Side-chain swaps in a nanobody directed against a bacterial plasmid stabilization protein

The site on this bacterial plasmid stabilization protein posed a mixed chemical problem. It combined a strand edge, whose backbone offered hydrogen bonds, with neighbouring helices on which hydrophobic side chains lay among charged ones. A binder had to cover the greasy surface without stranding the polar groups around it. All structures and binding effects described here were computed, and none is an experimental finding.

Target sequence: MKVRLEMTRPALKDLARLDRITRERVVAALERLTQHPETVDLKKLEGTTDIWRYRVGDWRVILRFDREKGILYVLHVKHRREAYRG

Starting nanobody sequence: QVQLVESGGGLVQAGDSLRLSCAASGRTFSKLSMAWFRQAPGKEREFVAAINWSGGFTYYADSVRGRFTISKDNAKNTVNLRMNSLKSEDTAIYYCAAIDSRILVYPEDEEEFDYWGQGTQVTVSS

In silico complex, binder last:
């Protein structure tokens, strides 16, 4: 029932760039995802088999779901404006 | 004060599996983020894997990703490292490390960790 998260190096670098308050908010949101995935704003991206976007205020957490292992890999944490530029 | 004791090391053949455990004693086990490091003969100690306070967030060195799994068992006050498909390059002393912090942003940095075990030897013969 619980979902396991594995952080990638790019995601750790993204977290390190956030100010402390924002980083704590994103980490709390990721903990909520692991324990209550049904309560979060999580959307599977069109055109992919395994990429999801988790909205946390102005931030977007990009995830890859590995169905065989039951693991969500945290790929990036980006501001919504950064997503528009790229 | 937190005391960490590793166990489960030994001599195995390439391709085998091993399970290391790190027992923590102290009042705050459920509030520890924990990691495994290893040191091969003649080399600097290197990061292997980490798990955050809640047990839900894990991080792995590239060299072990897909082969090793870190987990926390708060009921037994242990952190475990399941090592599959062992290679001779995995031969090292494995150390358990911990810090009283909710999450690790710099898990590969030894200076992030306040508490260290004595280590357990893993030897993988080819």
């Amino acid at each position: 029932m619980k979902v396991r998260l594995e952080m990638t190096r790019p995601a750790l670098k993204d977290l390190a760039r956030l100010d402390r308050i924002t980083r704590e908010r994103v980490v709390a949101a990721l903990e909520r995802l692991t324990q209550h995935p049904e309560t979060v704003d999580l959307k599977k991206l069109e055109g992919t088999t395994d990429i999801w976007r988790y909205r946390v205020g102005d931030w977007r957490v990009i995830l890859r779901f590995d169905r065989e292992k039951g693991i969500l890999y945290v790929l990036h944490v980006k501001h919504r404006r950064e997503a528009y530029r790229g | 004060q937190v005391q960490l004791v590793e166990s489960g090391g030994g001599l195995v053949q390439a391709g085998d599996s091993l399970r290391l455990s790190c027992a923590a004693s102290g009042r705050t086990f459920s509030k520890l983020s924990m990691a495994w490091f290893r040191q091969a003969p003649g080399k600097e100690r290197e990061f292997v894997a980490a798990i955050n306070w809640s047990g839900g967030f894990t991080y792995y060195a590239d060299s072990v990703r897909g082969r090793f799994t870190i987990s926390k068992d708060n009921a037994k006050n242990t952190v475990n490292l399941r090592m599959n498909s062992l290679k001779s390059e995995d031969t090292a002393i494995y150390y358990c490390a911990a810090i009283d912090s909710r999450i690790l942003v710099y898990p590969e940095d030894e200076e992030e960790f306040d508490y260290w075990g004595q280590g357990t030897q893993v030897t993988v013969s080819s």

Residues are numbered sequentially along each chain, not by an antibody scheme. In the starting model, the binder's CDR2 paired with the target strand at Leu5 and Met7, while CDR3 lay against the helices. Each mutant was made from the running best and compared with it.

The first mutant combined Gly56 to Asp, Tyr59 to Trp and Glu108 to Gln in the binder. Gly56 had shared a backbone hydrogen bond with target Leu5, Tyr59 had rested on target Met7 and Leu12, and Glu108 had formed a salt bridge with target Arg9. Predicted binding after these swaps was reduced. The mutant could not be placed reliably, so the cause was unclear, although neutral glutamine cannot maintain a salt bridge.

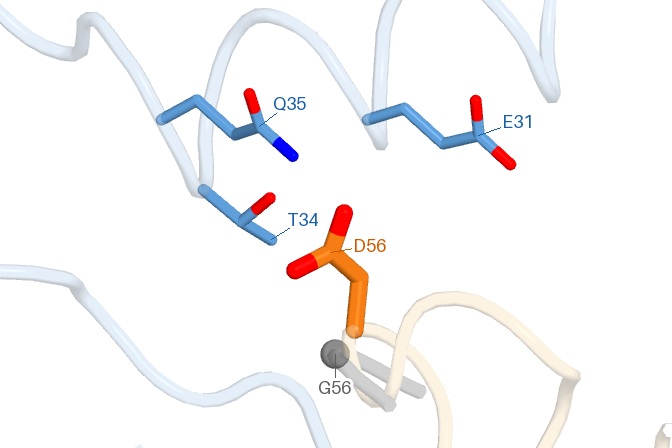
Gly56 to Asp, laid onto the earlier design's pose near target Glu31, Thr34 and Gln35, with the old side chain gray, the new one orange and target residues blue. Dashes in these pictures mark polar contacts in a single prediction; a bond that most other predictions lack is treated as absent in the text.

The next mutant carried Val105 to Asn and Pro107 to Ile in CDR3, where the old residues had touched target Ala16 and Leu12, respectively. The binder was predicted to show rough parity in affinity with the running best. Its pose was uncertain, however, so the tie said little about either position, and the swaps were not kept.

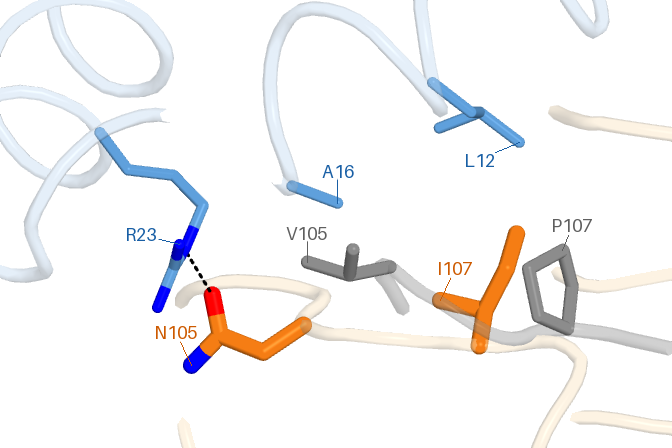
Val105 to Asn and Pro107 to Ile, with target Leu12, Ala16 and Arg23.

Binder Ser54, which had only grazed target Glu31, was then swapped to Lys. This mutant was computed to be roughly affinity-preserving. The lysine lay against Glu31 without forming a salt bridge, and binder Tyr59 gained a hydrogen bond to target Arg9. These contacts apparently added little, and serine was retained.

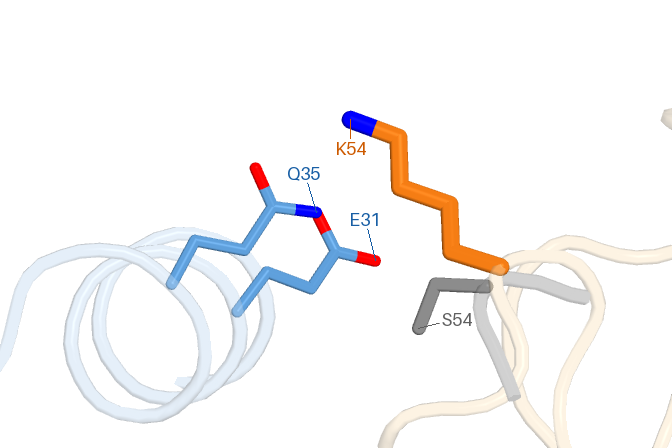
Ser54 to Lys, with target Glu31 and Gln35.

Phe57 to Ile altered a CDR2 residue that had spread across target Leu5, Val27, Leu30, Glu31 and Thr34. Predicted binding was greatly improved, and the mutant became the running best. Isoleucine gave up Val27 and Thr34, kept the other partners and reached target Met7. A branched aliphatic chain probably fitted the hollow between strand and helix better than a flat ring, and its preference for extended backbone may have helped the strand pairing.

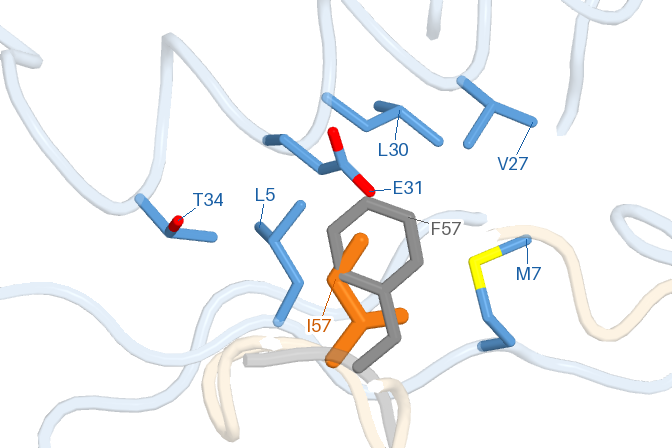
Phe57 to Ile, with target Leu5, Met7, Val27, Leu30, Glu31 and Thr34.

Tyr59 to Lys, Arg102 to His and Ile103 to Tyr were introduced together. In the running best, Tyr59 had covered target Met7, Thr8 and Leu12, Arg102 had brushed target Val27 and Glu31, and Ile103 had met target Glu24 and Val27. The model indicated a large loss in affinity, with no dependable pose. Putting a charge on the Met7 and Leu12 patch was a plausible cause, but the swaps were not separated.

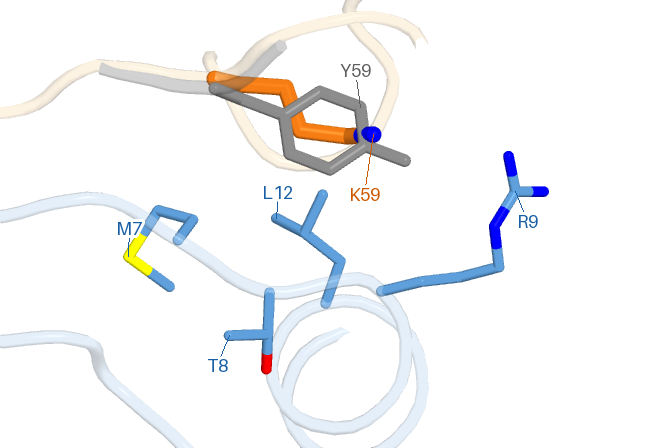
Tyr59 to Lys, with target Met7, Thr8, Arg9 and Leu12.

Another mutant joined Gly56 to Arg, Tyr59 to Phe and Tyr106 to Met. Gly56 had offered only its backbone bond to target Leu5, Tyr59 had occupied the patch just described, and Tyr106 had touched target Ala16. The combination was predicted to be affinity-enhancing and became the running best. Arg56 kept the backbone bond and extended over target Thr34 and Gln35, while Phe59 added target Arg9 to the tyrosine's partners. Met106 made no lasting contact, and binder Trp53 lost a hydrogen bond to target Glu31. Wider coverage by CDR2 may have outweighed these losses, though no single swap could be credited.

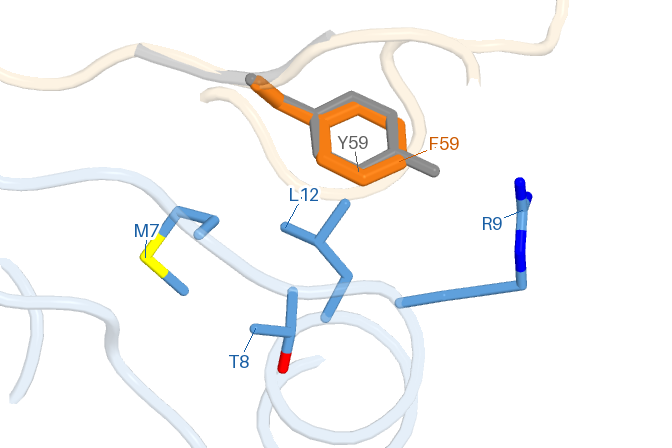
Tyr59 to Phe, with target Met7, Thr8, Arg9 and Leu12.

Ser54 to Asp replaced a binder hydroxyl that was by then hydrogen-bonded to target Glu31. Computed binding was reduced. The aspartate bonded to target Gln35 instead. Binder Asn52 also lost its bond to Glu31, and binder Arg56 and Val105 left target Gln35 and Ala16. Binder Trp53 regained its Glu31 bond and Ile57 reached target Thr34, apparently without compensating. Repulsion between neighbouring carboxylates was the likely reason, consistent with the tolerance of lysine here.

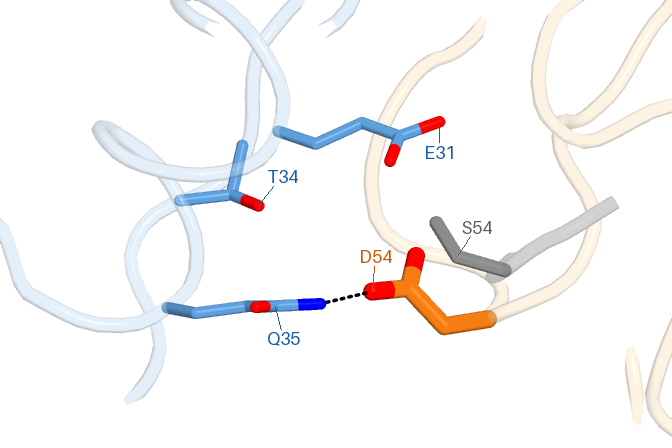
Ser54 to Asp, with target Glu31, Thr34 and Gln35.

Lys31 to Arg, Trp53 to Gly and Arg56 to Ser followed. Binder Lys31, in CDR1, had made no persistent contact, Trp53 had leaned on target Glu31, and Arg56 had covered target Thr34 and Gln35. The mutant was predicted to lose affinity relative to the running best. Arg31 and Gly53 both stayed clear of the target, while Ser56 kept the backbone bond and hydrogen-bonded to Thr34 but missed Gln35. Binder Phe59 lost target Thr8 and Arg9, and Ile103 lost target Glu24, although Met106 found target Arg23. Removing two large side chains probably left the helix too thinly covered.

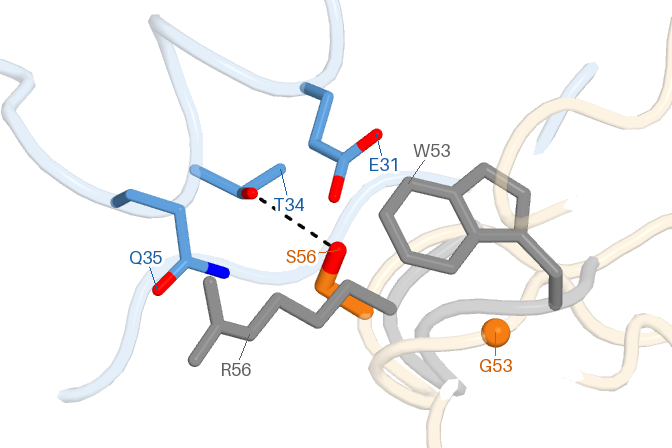
Arg56 to Ser and Trp53 to Gly, with target Glu31, Thr34 and Gln35.

Binder Ile57, seated among target Leu5, Met7, Leu30 and Glu31, was next swapped to Tyr. The mutant was computed to be strongly affinity-lowering, and no credible pose emerged. As with phenylalanine, the ring may have suited the hollow poorly, now with a hydroxyl to accommodate as well.

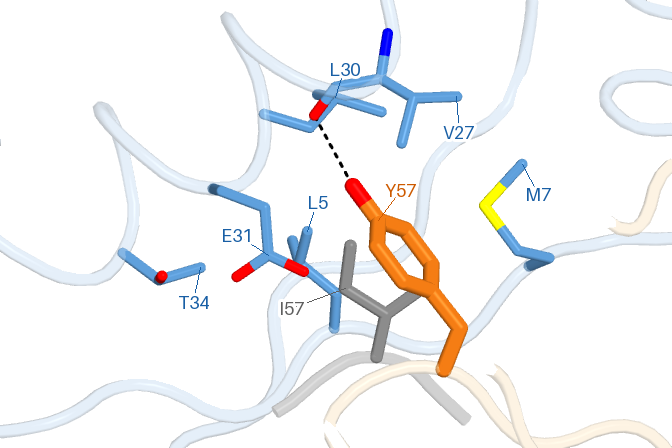
Ile57 to Tyr, with target Leu5, Met7, Val27, Leu30, Glu31 and Thr34.

Ile57 to Val was paired with Val105 to Ala, shortening both the occupant of that hollow and a CDR3 residue that had touched target Ala16 and Arg23. Predicted binding was reduced. Val57 retained only target Leu5, and Ala105 only Arg23. Binder Arg56 also lost target Gln35, and Phe59 lost target Thr8 and Arg9, suggesting a generally looser fit.

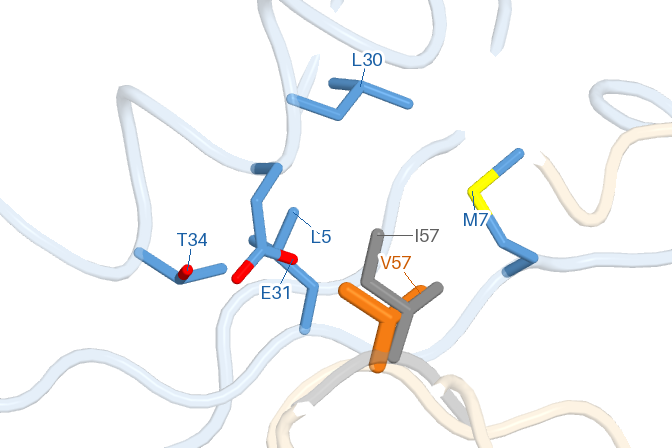
Ile57 to Val, with target Leu5, Met7, Leu30, Glu31 and Thr34.

Ile57 to Val was then tested alone, removing one carbon from the side chain that had bridged the target's strand and helix. The binder was again expected to lose affinity. Valine reached target Leu5 and Met7 on the strand but not Leu30 or Glu31 on the helix. Branching alone therefore seemed insufficient without the length of isoleucine.

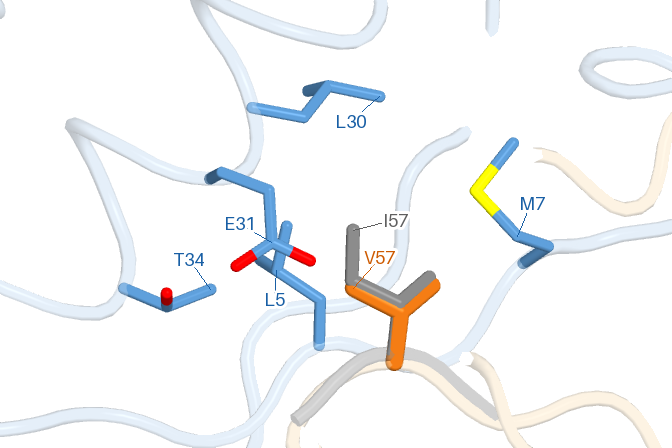
Ile57 to Val alone, with target Leu5, Met7, Leu30, Glu31 and Thr34.

The next mutant comprised Thr58 to Ser, Phe59 to Gly and Leu104 to Arg. Binder Thr58 had paired its backbone with target Leu5 and Met7 and made a further hydrogen bond to the Leu5 backbone. Phe59 had spanned target Met7, Thr8, Arg9 and Leu12, and Leu104 had scarcely reached Leu12. The set was predicted to be strongly affinity-lowering, and its placement was uncertain. Glycine would have uncovered the hydrophobic patch and loosened the pairing strand, though the other swaps may have contributed.

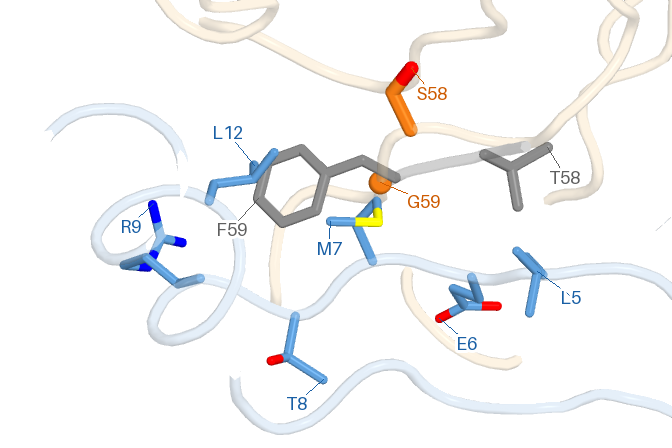
Thr58 to Ser and Phe59 to Gly, laid onto the earlier design's pose beside target Leu5, Glu6, Met7, Thr8, Arg9 and Leu12.

Arg56 to Asp, Phe59 to Val and Pro107 to Ser were then combined. Arg56 had lain over target Thr34 and Gln35, while Phe59 and Pro107 had both touched target Leu12. Modelled binding was greatly reduced. The pose shifted, and Asp56 gained a salt bridge to target Lys2 and a hydrogen bond to Gln35. Val59 kept only target Met7 and Leu12, Ser107 disengaged, and binder Asn52 and Ser54 lost their bonds to target Glu31. The salt bridge and other scattered new contacts apparently could not repay these losses.

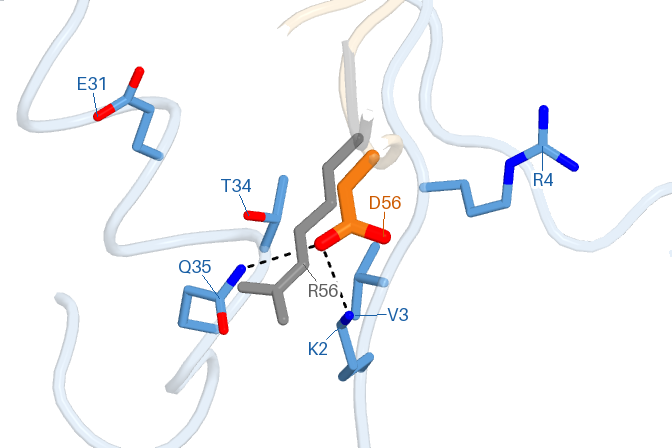
Arg56 to Asp, with target Lys2, Val3, Arg4, Glu31, Thr34 and Gln35.

Ile57 to Val was also combined with Thr58 to Ser, trimming both the binder residue in the hollow and its neighbour bonded to the target strand. A large loss in affinity was predicted. Val57 again touched only target Leu5 and Met7, and Ser58 kept the backbone pairing but lacked the additional bond to Leu5. Because Val57 alone had cost less, the serine probably deepened the loss. Threonine's methyl group may hold its hydroxyl in position and favor an extended backbone.

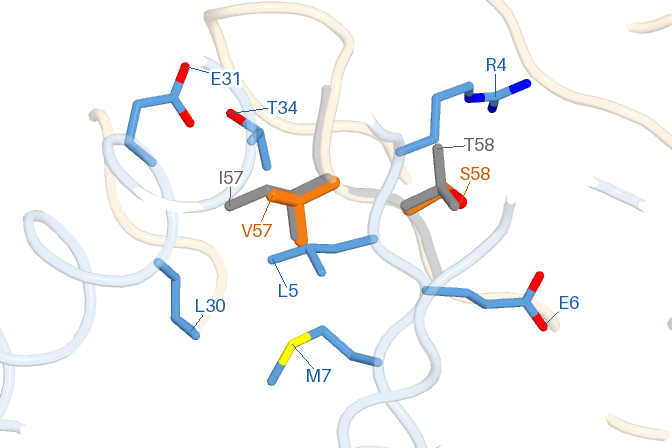
Ile57 to Val and Thr58 to Ser, with target Arg4, Leu5, Glu6, Met7, Leu30, Glu31 and Thr34.

Ile57 to Tyr, Thr58 to Leu and Ile103 to Lys changed those same two residues and a CDR3 residue that had rested against target Glu24. This mutant was computed to be strongly affinity-lowering and had no trustworthy pose. Tyr57 alone had already been very costly in the model, so little could be inferred about the other swaps.

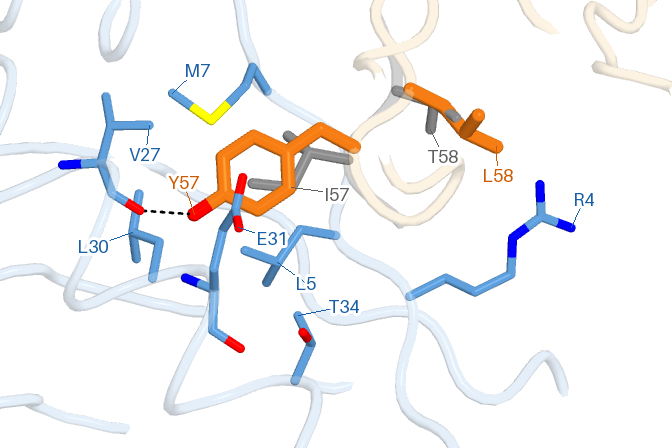
Ile57 to Tyr and Thr58 to Leu, with target Arg4, Leu5, Met7, Val27, Leu30, Glu31 and Thr34.

Asn52 to Tyr was paired with Ile103 to Phe. Binder Asn52 had hydrogen-bonded to target Glu31, and Ile103 had touched target Glu24. Predicted binding was improved, and the mutant became the running best. Both rings met target Val27, and Phe103 kept Glu24. Tyr52 gave up the Glu31 bond, but binder Trp53 formed one, Arg56 bonded to target Thr34, and Val105 reached target Leu15. Burial of Val27 was a likely source of the gain, although neither swap was tested alone.

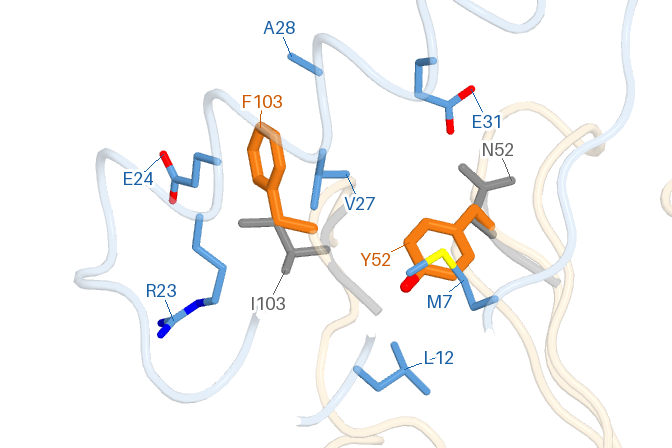
Ile103 to Phe and Asn52 to Tyr, with target Met7, Leu12, Arg23, Glu24, Val27, Ala28 and Glu31.

This last mutant was the best overall, with a confidently modelled interface and predicted binding far better than that of the start. It carried Asn52 to Tyr, Gly56 to Arg, Phe57 to Ile, Tyr59 to Phe, Ile103 to Phe and Tyr106 to Met.

Final nanobody sequence: QVQLVESGGGLVQAGDSLRLSCAASGRTFSKLSMAWFRQAPGKEREFVAAIYWSGRITFYADSVRGRFTISKDNAKNTVNLRMNSLKSEDTAIYYCAAIDSRFLVMPEDEEEFDYWGQGTQVTVSS

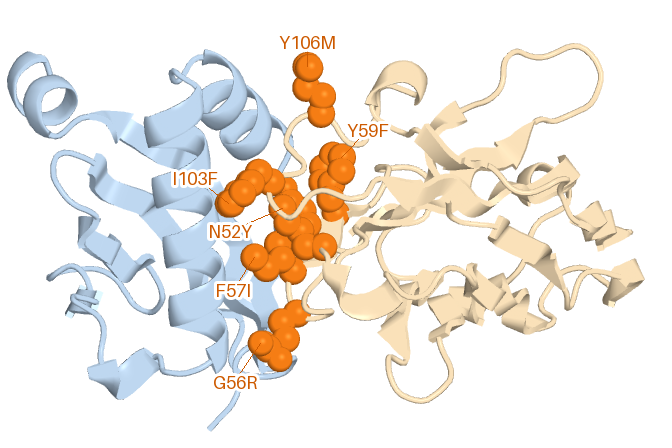
The final complex, with the target pale blue, the binder pale orange and side chains that differ from the start shown as orange spheres.

Overall, the predictions favored a CDR2 paired with the target backbone at Leu5 and Met7, with isoleucine at binder position 57 reaching across to target Leu30 and threonine at 58 reinforcing the pairing. With less certainty, since the swaps came in groups, they favored phenylalanine at 59 over target Met7 and Leu12, aromatic rings at 52 and 103 over target Val27, and a long side chain at 56 along target Thr34 and Gln35, despite arginine's proximity to the like charge of target Lys2. The favored design also kept hydrogen-bond donors at 53 and 54 for target Glu31, small hydrophobic residues at 105 and 107 against the helices, and salt bridges from binder Asp62 and Glu108 to target Arg9 and from binder Arg65 to target Glu6. The predictions argued against a ring or a shorter chain at 57, serine at 58, an acid at 54 beside target Glu31 and, more tentatively, a small or charged residue at 59.